Engineer: The target is fungal 60S ribosomal protein L35a: MSSEQSHRLYVKGKHLSYQRGKRNTNPNTSLIKIEGVDDTKAAQFYLGKKVAFVYRASKEVRGTKIRVIWGKVTRPHGNSGVVRAHFRNNLPPRSFGATVRIMLYPSSI
The starting design is an 82-residue minibinder: DYEEILFKLLEEGLKIAKKAKTEDELIKKVMQKFLKFMDKYEENEFFKKREDDLFNLALIVIAVKLHGYEEILKEEVKKFFQ

Backbone model:
């Protein structure tokens, strides 16, 4: 795959689950598996990047049914390259396994 | 004519980017414009097949404002129709 022909400014990932907490649950924190990120060292590149969960709702708002829940990668989780992301609105449970998009931009284009 | 449709979207996105006062406003408004476009053309196979590229073009429009990425925008628009 030739990298000189690609100007892709985001990568895809999957919403795995919420971060488990017992006493002070933080439902705004989700676990994300980023494509091509298999260890904690590689995951560090993504700290601070914005994450978008894009979905289609049943009701139109501002001329579209497409909605976005924005979040930010906060820290690595475990040793296999999974990251934690904080979202302003909790990702819905039915989005487990769904695609999210991690912006490579603006700090590390 | 898909070129004309895309160029209109890009012109509108660049106008939004020019008017945005903060980075957060820039990102949200440009992205909203492109997502609305994708919704409008959901039944059009040409644009539907290229939704990842449209999402990327939105990010490039944002980057034009922040970093002066005009050359990259031109190149990616050419590739969009290839």
């Amino acid at each position: 795959m030739s990298s000189e022909q690609s100007h892709r400014l985001y990568v895809k990932g999957k919403h795995l689950s919420y971060q488990r907490g017992k006493r002070n649950t933080n439902p705004n924190t989700s676990l994300i598996k980023i494509e091509g990120v298999d260890d904690t060292k590689a995951a560090q590149f993504y700290l601070g990047k914005k994450v978008a969960f894009v979905y289609r709702a049943s009701k139109e708002v501002r001329g579209t049914k497409i909605r976005v829940i924005w979040g930010k990668v906060t820290r690595p989780h475990g040793n296999s390259g999974v990251v934690r992301a904080h979202f302003r609105n909790n990702l819905p449970p039915r989005s487990f396994g769904a695609t999210v998009r991690i912006m490579l931009y603006p700090s590390s284009i | 004519d898909y070129e004309e449709i895309l160029f209109k979207l890009l012109e509108e996105g660049l106008k939004i980017a020019k008017k945005a006062k903060t980075e957060d406003e820039l990102i949200k408004k440009v992205m909203q414009k492109f997502l609305k476009f994708m919704d409008k053309y959901e039944e059009n196979e040409f644009f539907k097949k290229r939704e990842d590229d449209l999402f990327n073009l939105a990010l490039i429009v944002i980057a034009v404002k922040l970093h002066g990425y005009e050359e990259i925008l031109k190149e990616e628009v050419k590739k969009f129709f290839q």
How does it sit?

Analyst: Structures and outcomes here are all computed predictions, not laboratory measurements. Binder helix 2 lies across the target's W70 and I66, reaching R56. Helix 3 covers target H7 to Y10, M103 and Y105, while helix 4 meets the target's N-terminal loop.

Engineer: What does K36Q+L59Q+I62W+I72L do?

Analyst: It ranks lower than the start. On helix 3, W62 gains contact with target M103, but the polar Q59 leaves target Y10. Hydrogen bonds to the target backbone at Q5 and H7 also disappear. No single swap can be blamed.

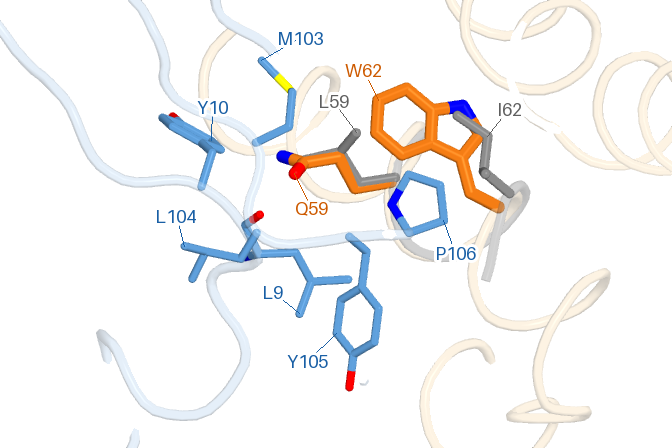
L59Q+I62W near target L9, Y10, M103 and Y105, with old side chains gray, new ones orange and target residues blue. Dashes in these pictures mark polar contacts in a single prediction; only those that persist from model to model count as bonds in the text.

Engineer: And E42Q+D52V+N56W+K79H?

Analyst: Predicted binding is greatly reduced, with no reliable placement. Binder E42 and D52 normally form salt bridges, and N56 hydrogen-bonds to the backbone of target H7 and L9. Removing those acids and the small amide plausibly undoes that polar fit.

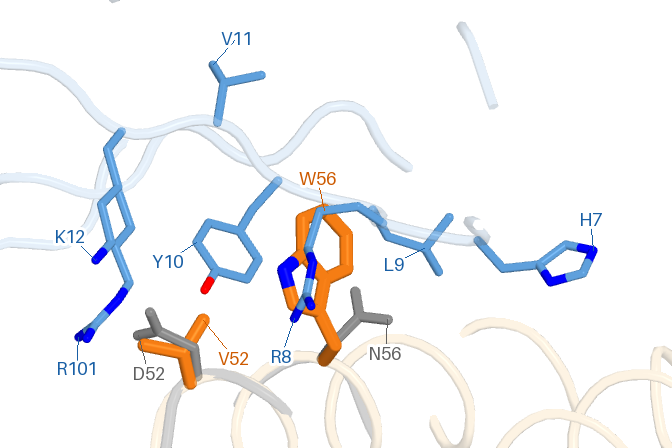
N56W+D52V laid onto the earlier pose, near target H7 to K12 and R101.

Engineer: What about I62L alone?

Analyst: It is inferior by the score. Isoleucine only grazes target Y105, leucine has no lasting contact, and binder K79 stops resting against target Q5. These small changes don't clearly explain the drop.

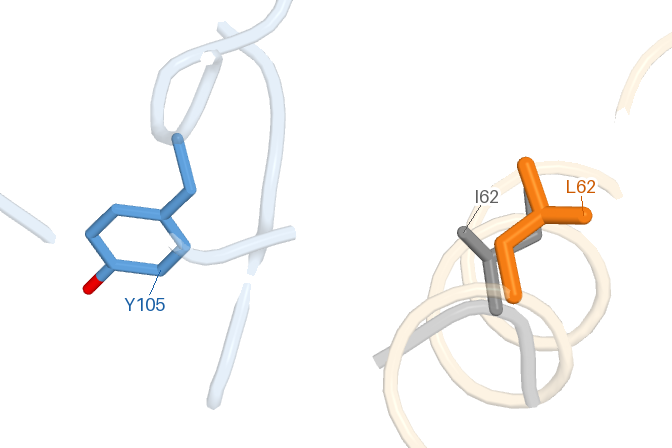
I62L beside target Y105.

Engineer: How does K36R+F55Y+E75Q+E76K fare?

Analyst: This variant ranks lower. Y55 lacks phenylalanine's contact with target M103, and on helix 4, K76 loses glutamate's hydrogen bonds to target H7. Either loss could contribute.

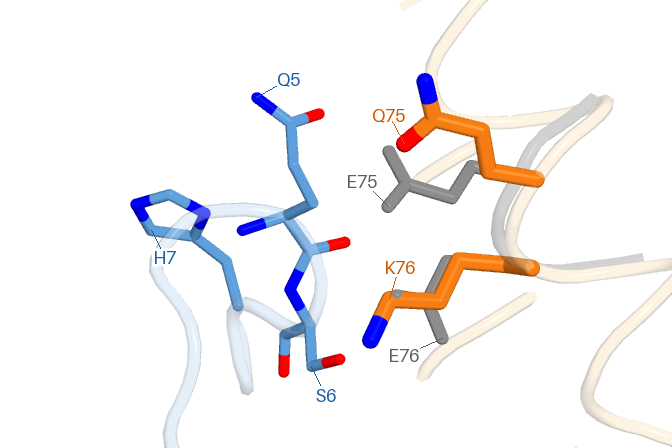
E76K+E75Q near target Q5, S6 and H7.

Engineer: And F55D?

Analyst: It is far inferior by the score, and its position on the target is uncertain. The F55 ring on helix 3 lies against target Y10, R101 and M103, a surface that a short, charged aspartate probably cannot cover.

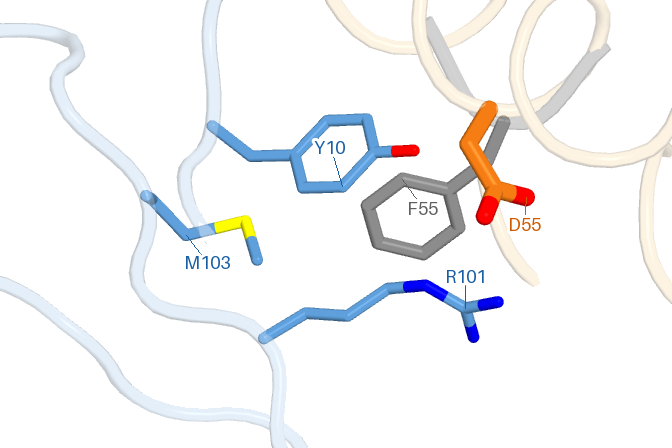
F55D overlaid on the earlier pose, with target Y10, R101 and M103.

Engineer: Where does K36N+E42Y+E75Y land?

Analyst: It ranks about the same, so the start remains the running best. On helix 2, N36 gains a hydrogen bond to target T64 but leaves target G63, and Y75 rests against target H7, which glutamate only grazes. Y42 still touches target R56 but gives up the salt bridge. The gains and losses may cancel.

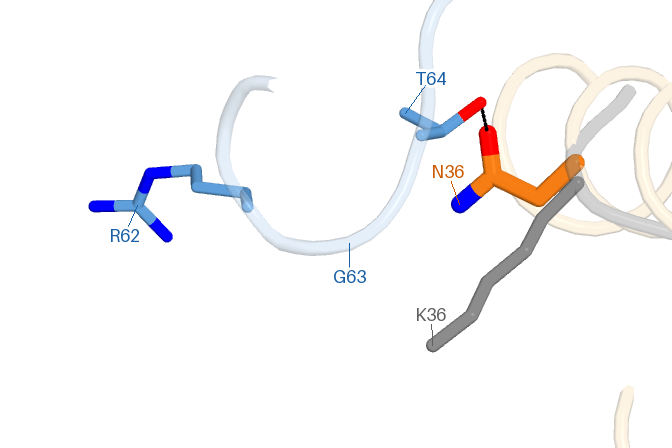
K36N near target R62, G63 and T64.

Engineer: What comes of D39E+L59A+K79R?

Analyst: Predicted binding is greatly improved, making this the running best. The longer E39 keeps the salt bridge to target R56 and adds packing against target T64. A59 touches only target L9, while binder M31 and N56 now reach target M103 and Y10, perhaps because alanine leaves room. R79 hydrogen-bonds to the backbone of target E4. The swaps' contributions can't be separated.

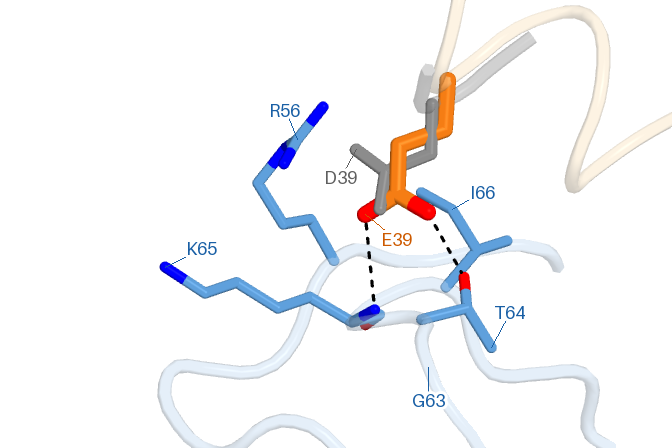
D39E with target R56 and G63 to I66.

Engineer: What if I27V is added?

Analyst: It ranks higher and is carried forward. This helix 2 position touches target K50, W70 and P106 either way, so the contacts don't explain the gain. The smaller valine may simply fit more easily.

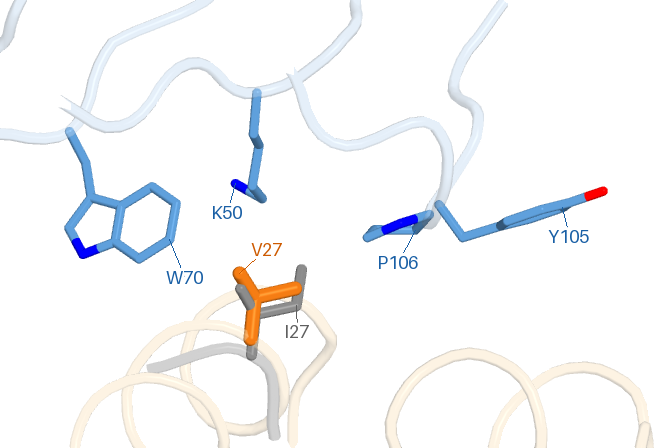
I27V among target K50, W70, Y105 and P106.

Engineer: And K49R+A58G+H67K+Y69M?

Analyst: The variant is superior by the score and becomes the running best. Binder positions 49 and 58 have no stable target contact before or after. K67 and M69 stay against target Y105, though tyrosine's hydrogen bond is gone. Binder E76 gains a hydrogen bond to the backbone of target H7, so the benefit may be indirect.

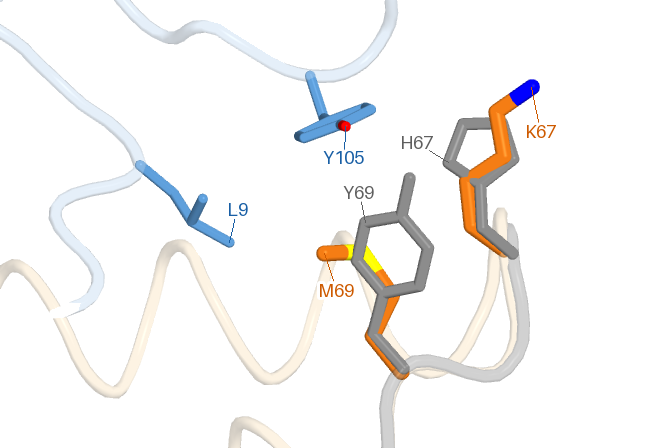
Y69M+H67K near target L9 and Y105.

Engineer: How about L35Y+D53S+N56Q+E76G?

Analyst: It ranks far lower. Q56 preserves the hydrogen bonds to the target backbone, but S53 loses the salt bridge to target R8, and G76 lets go of target S6 and H7. Removing both acids that face this target loop is a plausible cause.

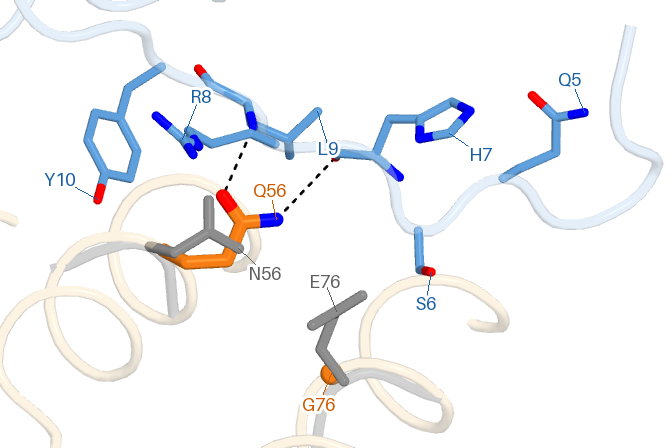
N56Q+E76G near target Q5 to Y10.

Engineer: And E39N+D52M+D53Q+N56T?

Analyst: Predicted binding is sharply reduced, and no trustworthy arrangement emerges. The swaps remove the acids that pair with target R56, K12 and R8, along with the asparagine that holds the target backbone.

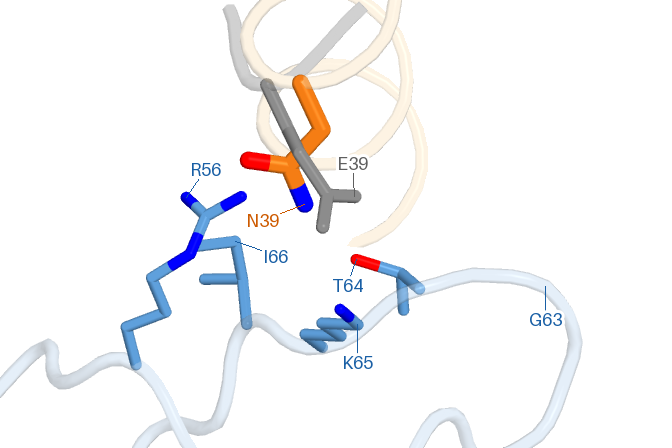
E39N laid onto the earlier pose, near target R56 and G63 to I66.

Engineer: What does F55M+E76S+R79L give?

Analyst: It is inferior to the running best by the score. M55 keeps target Y10 and R101 but misses M103, and S76, apparently too short to hydrogen-bond there, only brushes target H7.

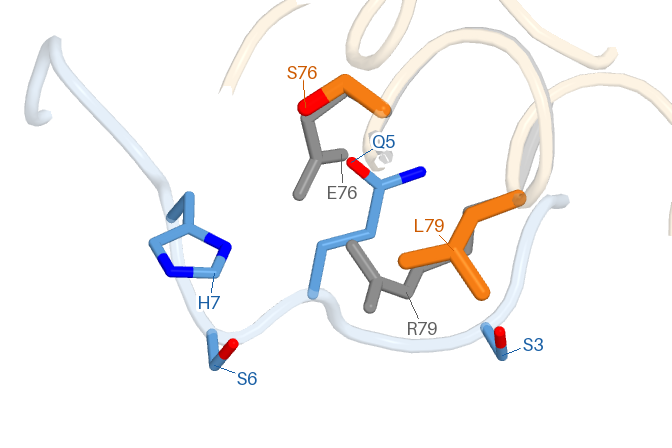
R79L+E76S near target S3, Q5, S6 and H7.

Engineer: And M31E+E42D+I60N?

Analyst: That ranks much lower, without a dependable pose. Binder M31 normally rests on target W70 and M103, and binder I60 on target L9, greasy surfaces that probably disfavor polar replacements. The shorter D42 may also struggle to reach target R56.

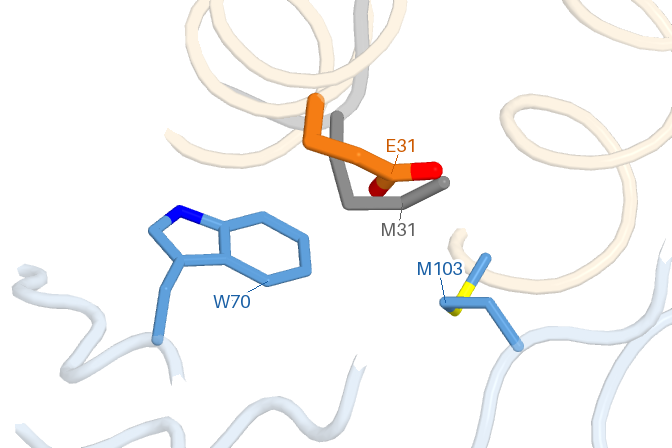
M31E beside target W70 and M103.

Engineer: How does E23I+A59M+E76Y compare?

Analyst: It is far inferior by the score. M59 touches more of the target than alanine does, yet binder L35 loses target I66 and binder D53 loses target R8. Bulk at 59 may displace the helices, though Y76 also forfeits the hydrogen bonds to target H7.

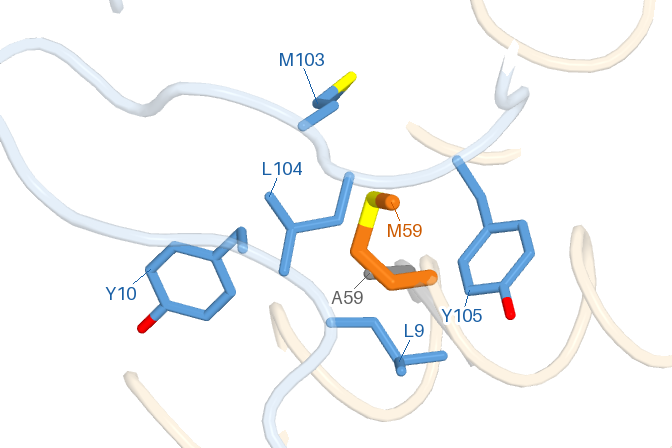
A59M among target L9, Y10, M103 and Y105.

Engineer: What about I72H?

Analyst: Predicted binding is essentially unchanged, so I72 stays. On helix 4, H72 gains a hydrogen bond to the backbone of target H7 while binder E76 loses its own, which looks like an even trade.

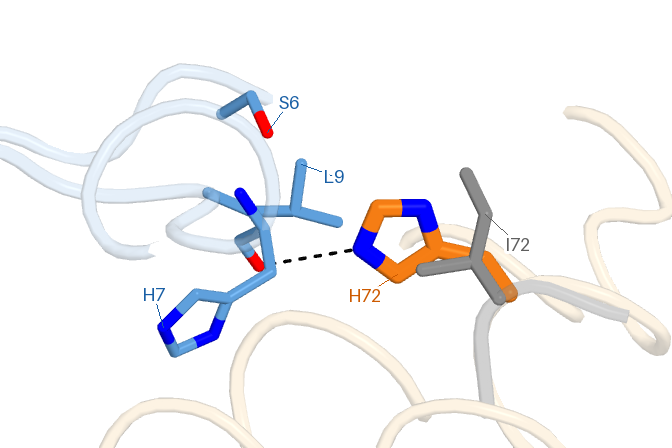
I72H near target S6, H7 and L9.

Engineer: And L66I?

Analyst: It ranks about level and isn't kept. The equally hydrophobic isoleucine on helix 3 touches target Y105 as well as P106, with no evident benefit.

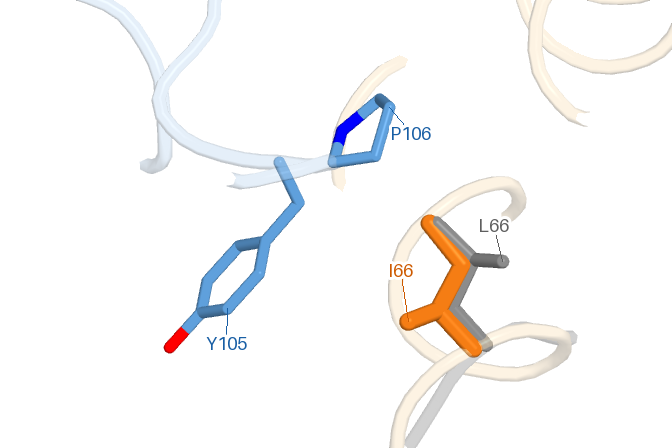
L66I beside target Y105 and P106.

Engineer: What happens with D52W+N56Y+E75Y?

Analyst: Predicted binding is greatly reduced, and the binder has no convincing placement. Large rings replace the compact polar groups that engage target H7 to K12, probably crowding that stretch as well as removing the salt bridge to K12.

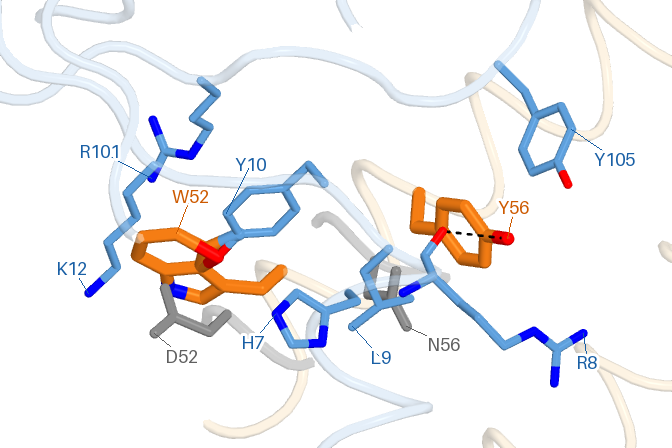
N56Y+D52W overlaid on the earlier pose, near target H7 to Y10, K12 and R101.

Engineer: And V27Y+E42P+E76R+R79L?

Analyst: It ranks far below the running best. Y27 trades target P106 for M103, and neighboring binder K28 leaves target W70. In the binder's loop, P42 loses the salt bridge to target R56, while R76 touches target H7 without hydrogen bonding. Several causes are possible.

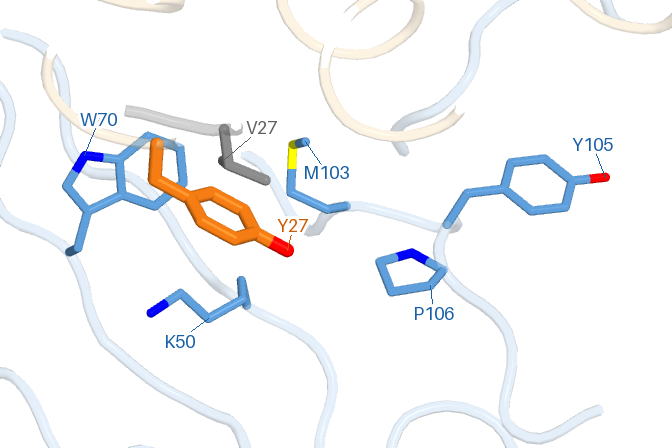
V27Y among target K50, W70, M103 and P106.

Engineer: Which design is best overall?

Analyst: The one carrying I27V+D39E+K49R+A58G+L59A+H67K+Y69M+K79R, which ranks far above the start and has a confidently predicted interface: DYEEILFKLLEEGLKIAKKAKTEDELVKKVMQKFLKFMEKYEENEFFKRREDDLFNLGAIVIAVKLKGMEEILKEEVKRFFQ

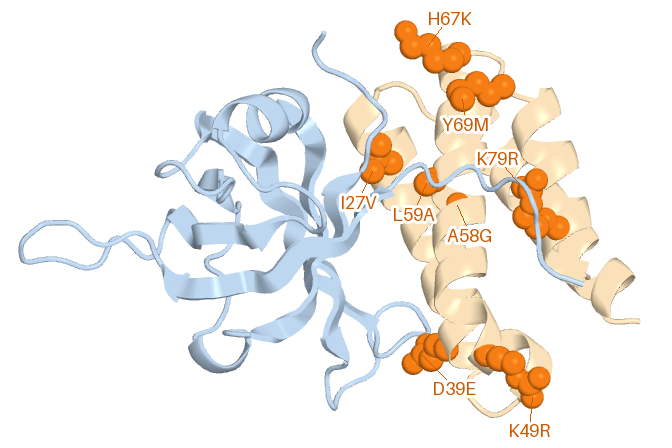
The final complex, target pale blue and binder pale orange, with side chains that differ from the start as orange spheres.

Engineer: What does this target want from a binder?

Analyst: The predictions favor acids facing its basic residues: binder E39 and E42 at target R56, D52 at target K12, and D53 at target R8. They also favor binder N56 and E76 hydrogen-bonding to the target's N-terminal loop. For packing, they prefer binder F55 against target Y10, R101 and M103, binder V27 and M31 against target W70, and probably a small residue at binder position 59.

They disfavor removing those acids, putting charge into the hydrophobic contacts, and placing bulky rings at binder 52 or 56. Among these positions, only 27 and 55 are tested by single swaps, so the other preferences are inferred from combined changes.